The binder, a 123-residue nanobody, covered a surface of a Bacteroidota four helix bundle protein made up of the N-terminal loop, neighbouring helical faces and a lysine-rich turn. All structures and binding outcomes here were computed, and none has been checked by experiment.

Target: MNSPNYSPSFFRFEDLRVYQKSLDYFVWVHSAVQKFPQANSNALAKDFAETAMNIAGKIAEGSSKNKMQFIFHLKEAKTAIRQCVMFTSTAIKLGYFGAEQEEISRNYLMELTKMLGALIGSIQREHNPTHSSTGNRSEVDEEEDDPNTY

Starting binder: EVQVVESGGGLVQPGGSLRLSCAASGFTFSADDDDVAWYRQAPGNQHERVAIILFGVIPHYPDSVKGRFTISRDNAKNTGYLQMNSLKSEDTAVYYCARGVYDSSRNGFLYYWGQGTQVTVSS

The two are predicted to dock like this:
Amino acid sequence: MNSPNYSPSFFRFEDLRVYQKSLDYFVWVHSAVQKFPQANSNALAKDFAETAMNIAGKIAEGSSKNKMQFIFHLKEAKTAIRQCVMFTSTAIKLGYFGAEQEEISRNYLMELTKMLGALIGSIQREHNPTHSSTGNRSEVDEEEDDPNTY
Amino acid sequence: EVQVVESGGGLVQPGGSLRLSCAASGFTFSADDDDVAWYRQAPGNQHERVAIILFGVIPHYPDSVKGRFTISRDNAKNTGYLQMNSLKSEDTAVYYCARGVYDSSRNGFLYYWGQGTQVTVSS
């Protein structure tokens, strides 16, 4: 019998829902910023799109590292998300976004934030199997490991 | 040396259940970086991944088994499990376990495979 063509997912980050959602956000941002004045030379459009891509980039980069370094990179992805909130607000103040674009962008960013927080929390609990040196709280944390959240 | 051994296969009637085990031994790497995955192959078919625990925390399943199969692991026993419920004739295959272990010298994961265990679903 032939061996499998791949190890279990050579690029494991591609199976993460949060990575897939971060790419969806970038695709939306890339299209949305094309409507900015002089989009080819508009610094806000360029910086927004690059920052949105960096969300996915941090997830991918961290996925090849040990768990503590993965958590660090996931927190850096959350930093990129907050910068995209700032870019969204700036686009609104400049009149480049209306209420529809604001709602779409903020909903993506809120969902990505929740997914990254849940993933970070799950990794932290698995890395530290006891929840407290003084308490027993394990049953609450298991509800945060819903596979559809990541 | 690292060894991965599957067990728990056998003959079962449609609608039945089996629990596969995947014991690993000989690890010299951190177990908290360990992925557990299950593949199956029926004669004439390509290998199909039926379950994985990504990054030690995220179970993931294809649509063909979602809701019927459950992957888990017991770190104290260094053993992964695949609970298979509501089995169908289409689930007949050799089931293979893979264990991914982080190797800091390669800055990446190495995967170790077992020899497989036969599951046969037949009335």
């Amino acid at each position: 019998m032939n061996s499998p063509n791949y190890s279990p997912s050579f690029f494991r980050f591609e199976d993460l829902r949060v990575y897939q959602k971060s790419l969806d956000y970038f695709v939306w941002v890339h299209s949305a910023v094309q409507k900015f004045p002089q989009a080819n030379s508009n610094a806000l459009a360029k910086d927004f799109a690059e920052t949105a891509m960096n969300i996915a980039g941090k997830i991918a980069e961290g996925s090849s590292k040990n768990k503590m370094q993965f958590i660090f990179h996931l927190k850096e992805a959350k930093t990129a998300i907050r910068q995209c909130v700032m870019f969204t607000s700036t686009a609104i103040k400049l009149g480049y976004f209306g209420a529809e674009q604001e709602e779409i962008s903020r909903n993506y960013l809120m969902e990505l934030t929740k997914m990254l927080g849940a993933l970070i929390g799950s990794i932290q609990r698995e890395h530290n199997p006891t929840h407290s040196s003084t308490g027993n709280r394990s049953e609450v944390d298991e509800e945060e490991d819903d596979p559809n959240t990541y | 040396e690292v060894q991965v051994v599957e067990s728990g296969g056998g003959l079962v009637q449609p609608g039945g259940s089996l629990r596969l085990s995947c014991a690993a031994s000989g690890f010299t790497f951190s177990a908290d970086d360990d992925d557990v995955a299950w593949y199956r192959q029926a004669p004439g078919n390509q290998h199909e991944r039926v379950a994985i625990i990504l990054f030690g925390v995220i179970p993931h399943y294809p649509d063909s088994v979602k809701g019927r199969f459950t992957i888990s692991r017991d770190n104290a026993k260094n053993t992964g499990y695949l609970q298979m419920n509501s089995l169908k004739s289409e689930d007949t295959a050799v089931y293979y376990c893979a264990r991914g272990v982080y190797d800091s010298s390669r800055n990446g994961f190495l995967y170790y495979w077992g020899q497989g265990t036969q599951v046969t679903v037949s009335s």

Numbering runs sequentially along each chain and follows no antibody scheme. Residues belong to the binder unless assigned to the target. Each mutant was made from, and compared with, the best design up to that point, called the parent.

## Mutant 1: F109I

The binder was changed by F109I, and the predicted result was impaired binding. Phe109 in CDR3 had rested against target Arg12, whereas the mutant could not be placed reliably. Isoleucine probably lacked the flat aromatic face that suits an arginine neighbour.

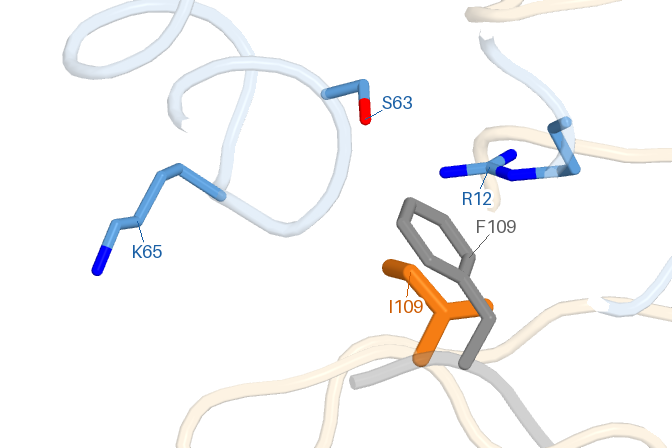
F109I beside target Arg12, Ser63 and Lys65, with the old side chain gray, the new one orange and target residues blue. Dashes in these pictures mark polar contacts in a single prediction; some don't hold up in repeat predictions, and the text doesn't count them.

## Mutant 2: F55L/G108R

The F55L/G108R variant was expected to bind far less avidly than the parent. Phe55 in CDR2 had nestled among target Arg12, Leu16, Ser63 and Phe70, while Gly108 in CDR3 only grazed target Ser64. No dependable pose emerged, and the lost ring, the bulky new arginine or both could have been responsible.

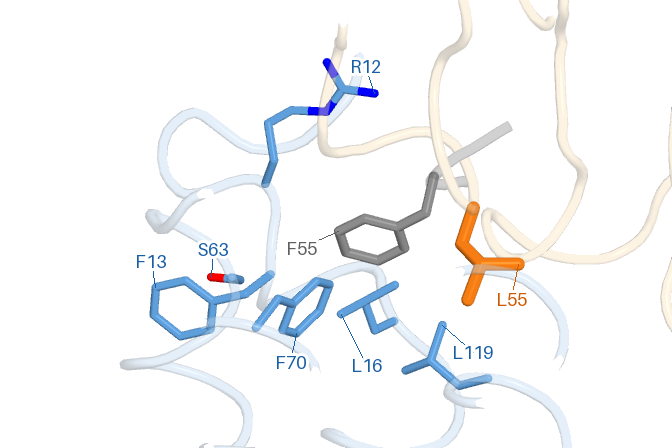
F55L with target Arg12, Phe13, Leu16, Ser63, Phe70 and Leu119.

## Mutant 3: F109G

Carrying F109G, the binder was predicted to attach less firmly. Glycine removed the side chain that had met target Arg12, and the pose became uncertain. Together with the isoleucine result, this suggested that the ring itself was useful.

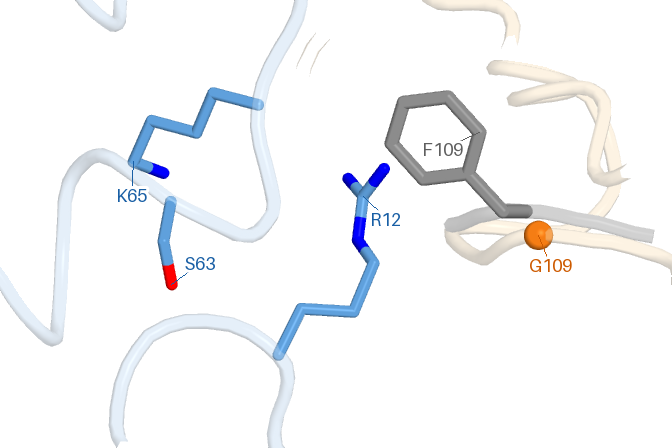
F109G with target Arg12, Ser63 and Lys65.

## Mutant 4: F55Q

F55Q made for a far worse binder in the prediction. The mutant had no well-defined placement. A flexible, polar amide was presumably a poor substitute for a ring lying between target Arg12 and the hydrophobic target residues Leu16 and Phe70.

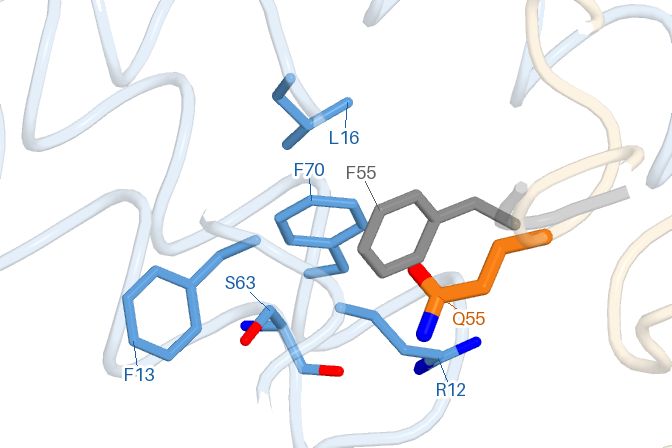
F55Q laid onto the parent's pose, with target Arg12, Phe13, Leu16, Ser63 and Phe70.

## Mutant 5: F55A

Versus the parent, F55A was computed to bind far worse. Only a methyl group remained where Phe55 had reached target Arg12 and Phe70, and the pose was unresolved. Since alanine is nonpolar, the position seemed to need size and shape as well as hydrophobicity.

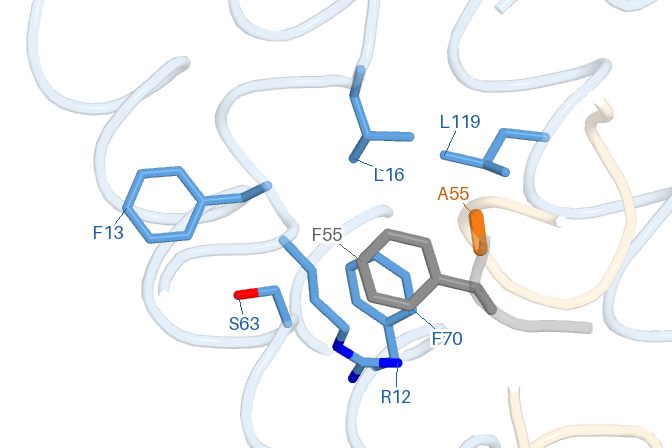
F55A laid onto the parent's pose, with target Arg12, Phe13, Leu16, Ser63, Phe70 and Leu119.

## Mutant 6: D33Q

As modelled, D33Q looked like a worse binder than the parent. Asp33 in CDR1 had merely brushed target Asn66 and Lys67, yet the mutant gave no trustworthy pose. Such light contacts did not explain the loss.

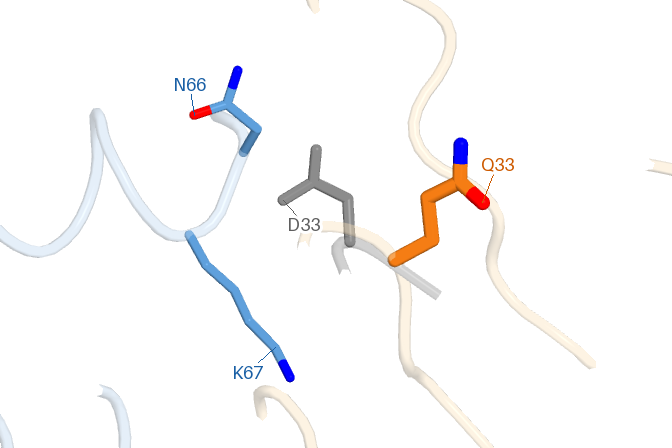
D33Q with target Asn66 and Lys67.

## Mutant 7: V57W/I58W

The binder received V57W/I58W, and severe impairment of predicted binding followed. In CDR2, Val57 had lain against target Ser122, Ile123 and Glu126, and Ile58 against target Leu119. The mutant could not be positioned with confidence, perhaps because one or both tryptophans were too large for this helical face.

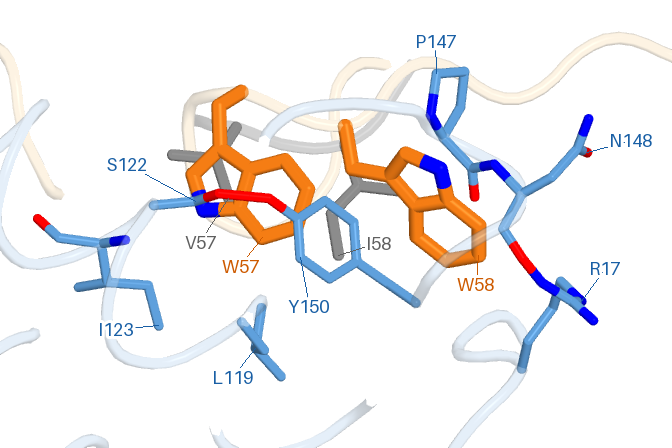
V57W/I58W laid onto the parent's pose, with target Arg17, Leu119, Ser122, Ile123, Pro147, Asn148 and Tyr150.

## Mutant 8: Y102K

The Y102K variant was expected to bind less avidly than the parent. Tyr102 in CDR3 had leaned on target Lys65 and Asn66. The new contacts were uncertain, but the edit removed a broad ring and may have brought repulsive charge to the lysine-rich turn.

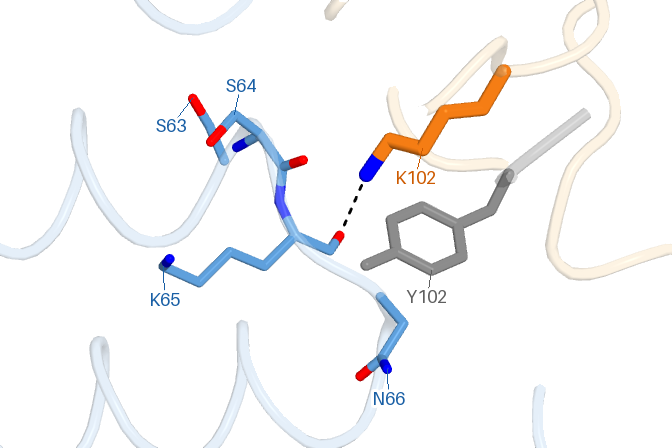
Y102K with target Ser63, Ser64, Lys65 and Asn66.

## Mutant 9: D35Y/Y111L

With D35Y/Y111L, the binder was predicted to attach far less firmly. Asp35 in CDR1 had formed a salt bridge with target Arg12, and Tyr111 in CDR3 had covered target Ser7 and Pro8. No reliable pose remained. Loss of the charge pair was a plausible cause, although the edits were not separated.

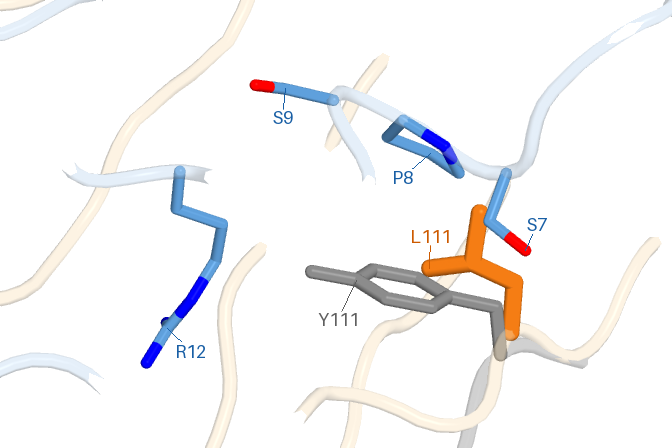
Y111L laid onto the parent's pose, with target Ser7, Pro8, Ser9 and Arg12.

## Mutant 10: D33Y

D33Y made for an essentially unchanged binder in the prediction. Tyr33 lay more fully against target Asn66 and Lys67 than aspartate had, and binder Asp32 gained contact with target Glu126. The added packing may have offset the lost negative charge in a way glutamine could not. The edit was not kept.

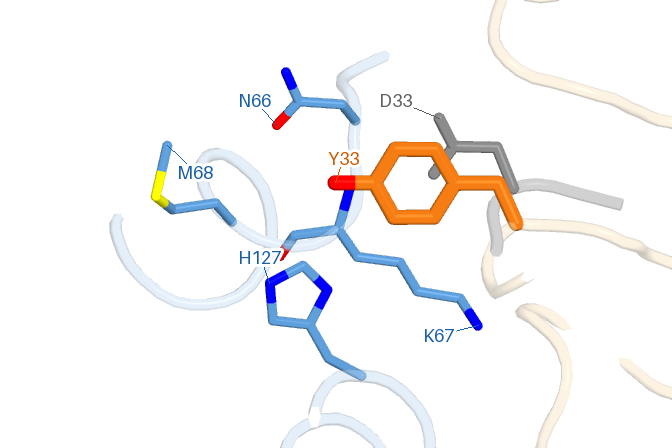
D33Y with target Asn66, Lys67, Met68 and His127.

## Mutant 11: P59K/Y111T

Versus the parent, P59K/Y111T was computed to bind better. Neither proline nor lysine at CDR2 position 59 held a steady target contact, and Thr111 only skimmed target Tyr6, Ser7 and Pro8, loosening the tyrosine's packing. Binder Phe55 exchanged contact with target Leu16 for target Lys67. These contacts did not readily explain the gain. Both edits passed into the new parent.

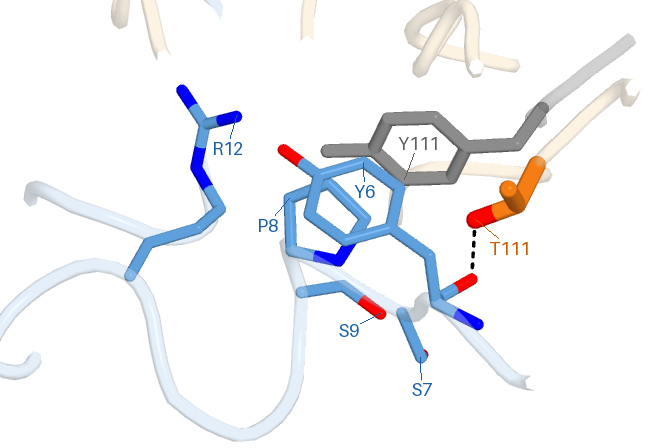
Y111T with target Tyr6, Ser7, Pro8, Ser9 and Arg12.

## Mutant 12: F55Y

As modelled, F55Y looked like a better binder than the parent. The ring still met target Arg12, Lys67 and Phe70, and Tyr55 added hydrogen bonds to target Arg12 and the backbone of target Ser63 and Lys65. Its hydroxyl apparently satisfied polar groups at the pocket's edge while preserving the aromatic fit. This mutant became the parent.

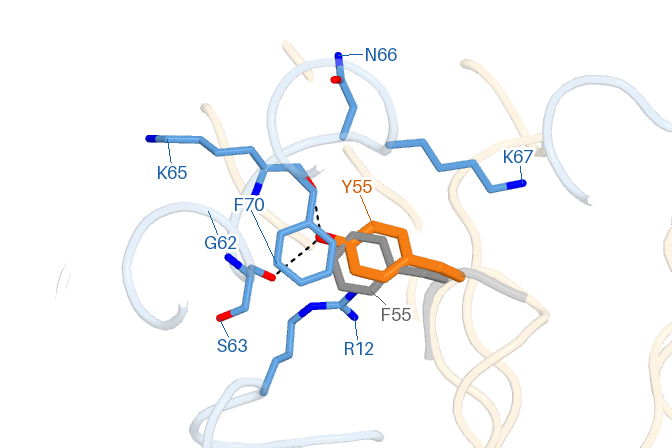
F55Y with target Arg12, Gly62, Ser63, Lys65, Asn66, Lys67 and Phe70.

## Mutant 13: N107Y

The binder was altered by N107Y, and predicted binding was greatly impaired. This CDR3 position traded a glancing contact with target Lys65 for one with target Ser64, and the pose shifted. Binder Ala37 left target Pro8, while framework Tyr39 and Arg49 lost hydrogen bonds to the backbone of target Ser7 and Pro8, respectively. The larger side chain thus seemed to disturb the interface indirectly.

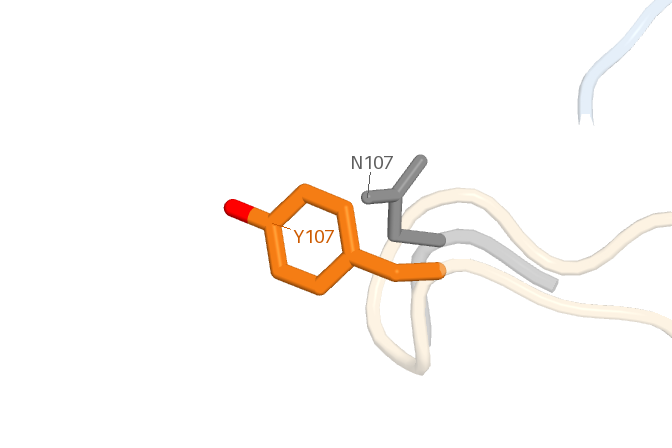
N107Y with the parent laid onto the new pose and no target residue near enough to draw.

## Mutant 14: T111Y

The T111Y variant was expected to bind more avidly than the parent. Like Thr111 in that parent, the restored tyrosine rested on target Ser7 and Pro8, but it also reached target Arg12 with a hydrogen bond, a likely benefit of its length. Binder Val57 gained contacts with target Ile123 and Thr149, Tyr39 traded its bond to target Ser7 for packing against target Pro8, and Trp113 lost packing with target Tyr6.

The edit was carried forward. It suggested that P59K had driven the gain in mutant 11, although that edit was never tested alone.

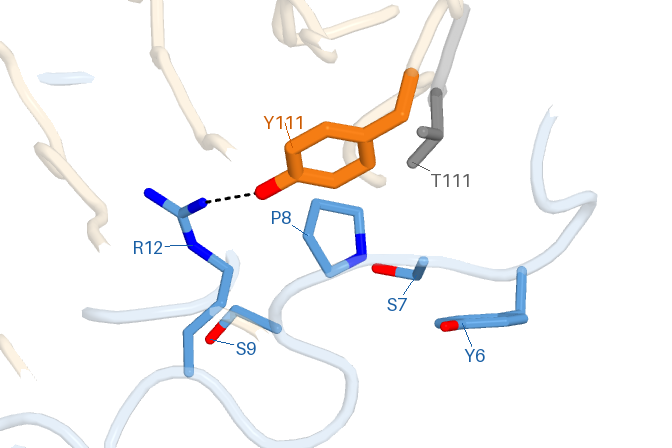
T111Y with target Tyr6, Ser7, Pro8, Ser9 and Arg12.

## Mutant 15: Y55A/Y111T

Carrying Y55A/Y111T, the binder was predicted to attach far less firmly. Both tyrosines had engaged target Arg12, and Tyr55 had bonded to the backbone of target Gly62, Ser63 and Lys65. Without them no credible pose was found, consistent with the earlier single edits at both positions.

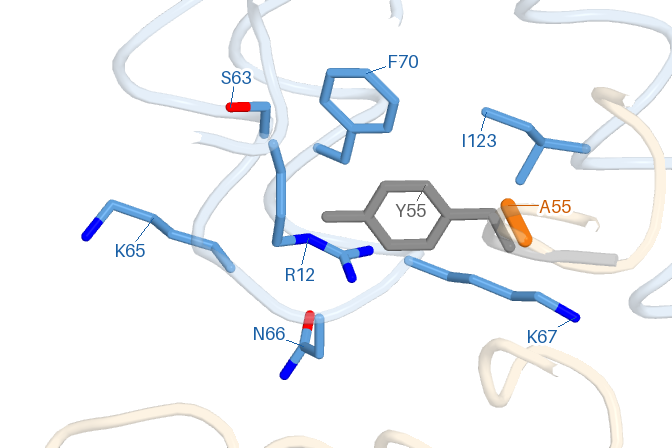
Y55A laid onto the parent's pose, with target Arg12, Ser63, Lys65, Asn66, Lys67, Phe70 and Ile123.

## Mutant 16: K59S/Y111N

K59S/Y111N made for a worse binder in the prediction. In this parent, the Lys59 backbone hydrogen-bonded to target Thr149, whereas Ser59 held no stable contact. Asn111 replaced the tyrosine's packing and bond to target Arg12 with a backbone-to-backbone bond to target Ser7. Binder Tyr55 gained a bond to target Arg12, but binder Ala37 and Arg49 lost their hold on target Pro8. Either edit could have contributed.

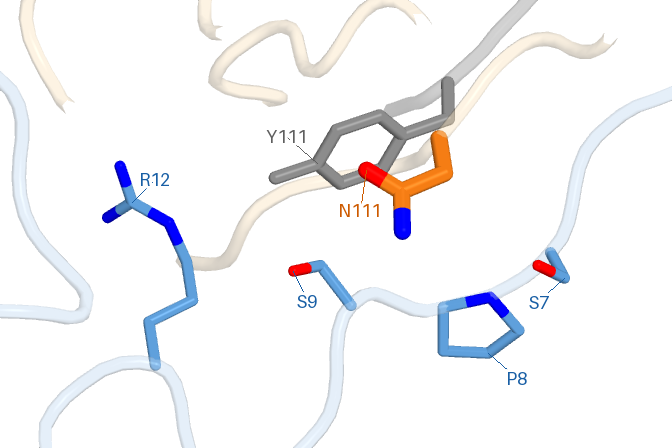
Y111N with target Ser7, Pro8, Ser9 and Arg12.

## Mutant 17: D35G/G56A

Versus the parent, D35G/G56A was computed to bind far worse. The edits removed the carboxylate paired with target Arg12 and added a methyl in CDR2, where Gly56 had just reached target Glu126. The pose was indeterminate. As in mutant 9, the lost salt bridge was a suspect, though alanine might also have strained the loop.

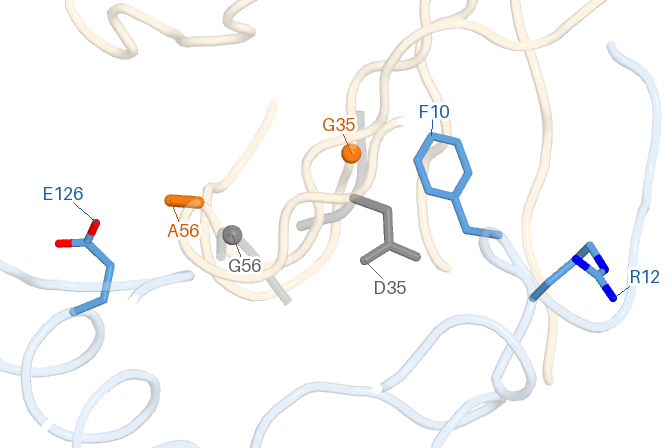
D35G/G56A with target Phe10, Arg12 and Glu126.

## Mutant 18: Y55D/Y111Q

As modelled, Y55D/Y111Q looked like a far worse binder than the parent. Smaller polar groups replaced the rings that had met target Phe70 and Pro8, respectively, and no convincing pose resulted. Aspartate could in principle pair with target Arg12, but charge apparently did not make up for the lost aromatic surface.

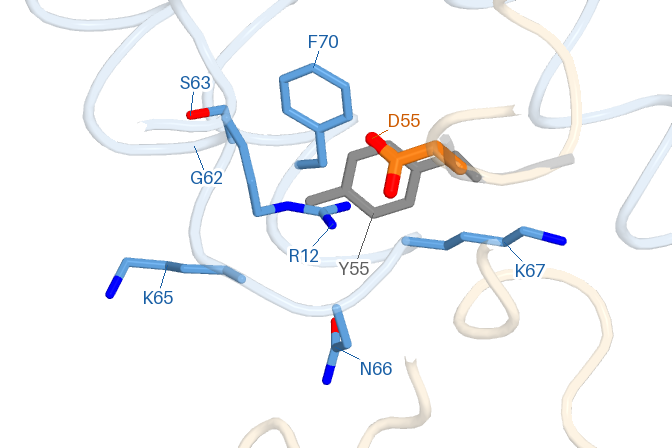
Y55D laid onto the parent's pose, with target Arg12, Gly62, Ser63, Lys65, Asn66, Lys67 and Phe70.

## Best design and target preferences

The best design was mutant 14, which differed from the start by P59K/F55Y. It was predicted to bind far better than the start, through a confidently modelled interface.

Final binder: EVQVVESGGGLVQPGGSLRLSCAASGFTFSADDDDVAWYRQAPGNQHERVAIILYGVIKHYPDSVKGRFTISRDNAKNTGYLQMNSLKSEDTAVYYCARGVYDSSRNGFLYYWGQGTQVTVSS

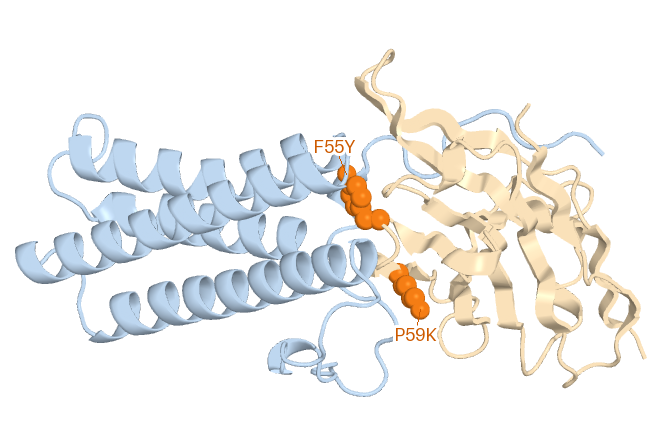
The final complex, with the target pale blue, the binder pale orange and side chains that differ from the start as orange spheres.

The predictions favored a binder that surrounded target Arg12 with an acid at position 35 and aromatic rings at 55, 109 and 111. Position 55 gave the clearest evidence: tyrosine, combining packing with hydrogen bonds to the target backbone, surpassed phenylalanine, while glutamine and alanine fell far behind. Tyr102 suited the lysine-rich turn, and Tyr111 joined framework residues in covering the target's N-terminal loop.

Support for Asp35, for compact hydrophobic residues at 57 and 58, and for Lys59 beside the target's C-terminal tail came only from paired edits. The predictions disfavored replacing the interface rings with nonaromatic side chains, removing the acid facing target Arg12, and adding bulk as tyrosine at 107 or paired tryptophans at 57 and 58.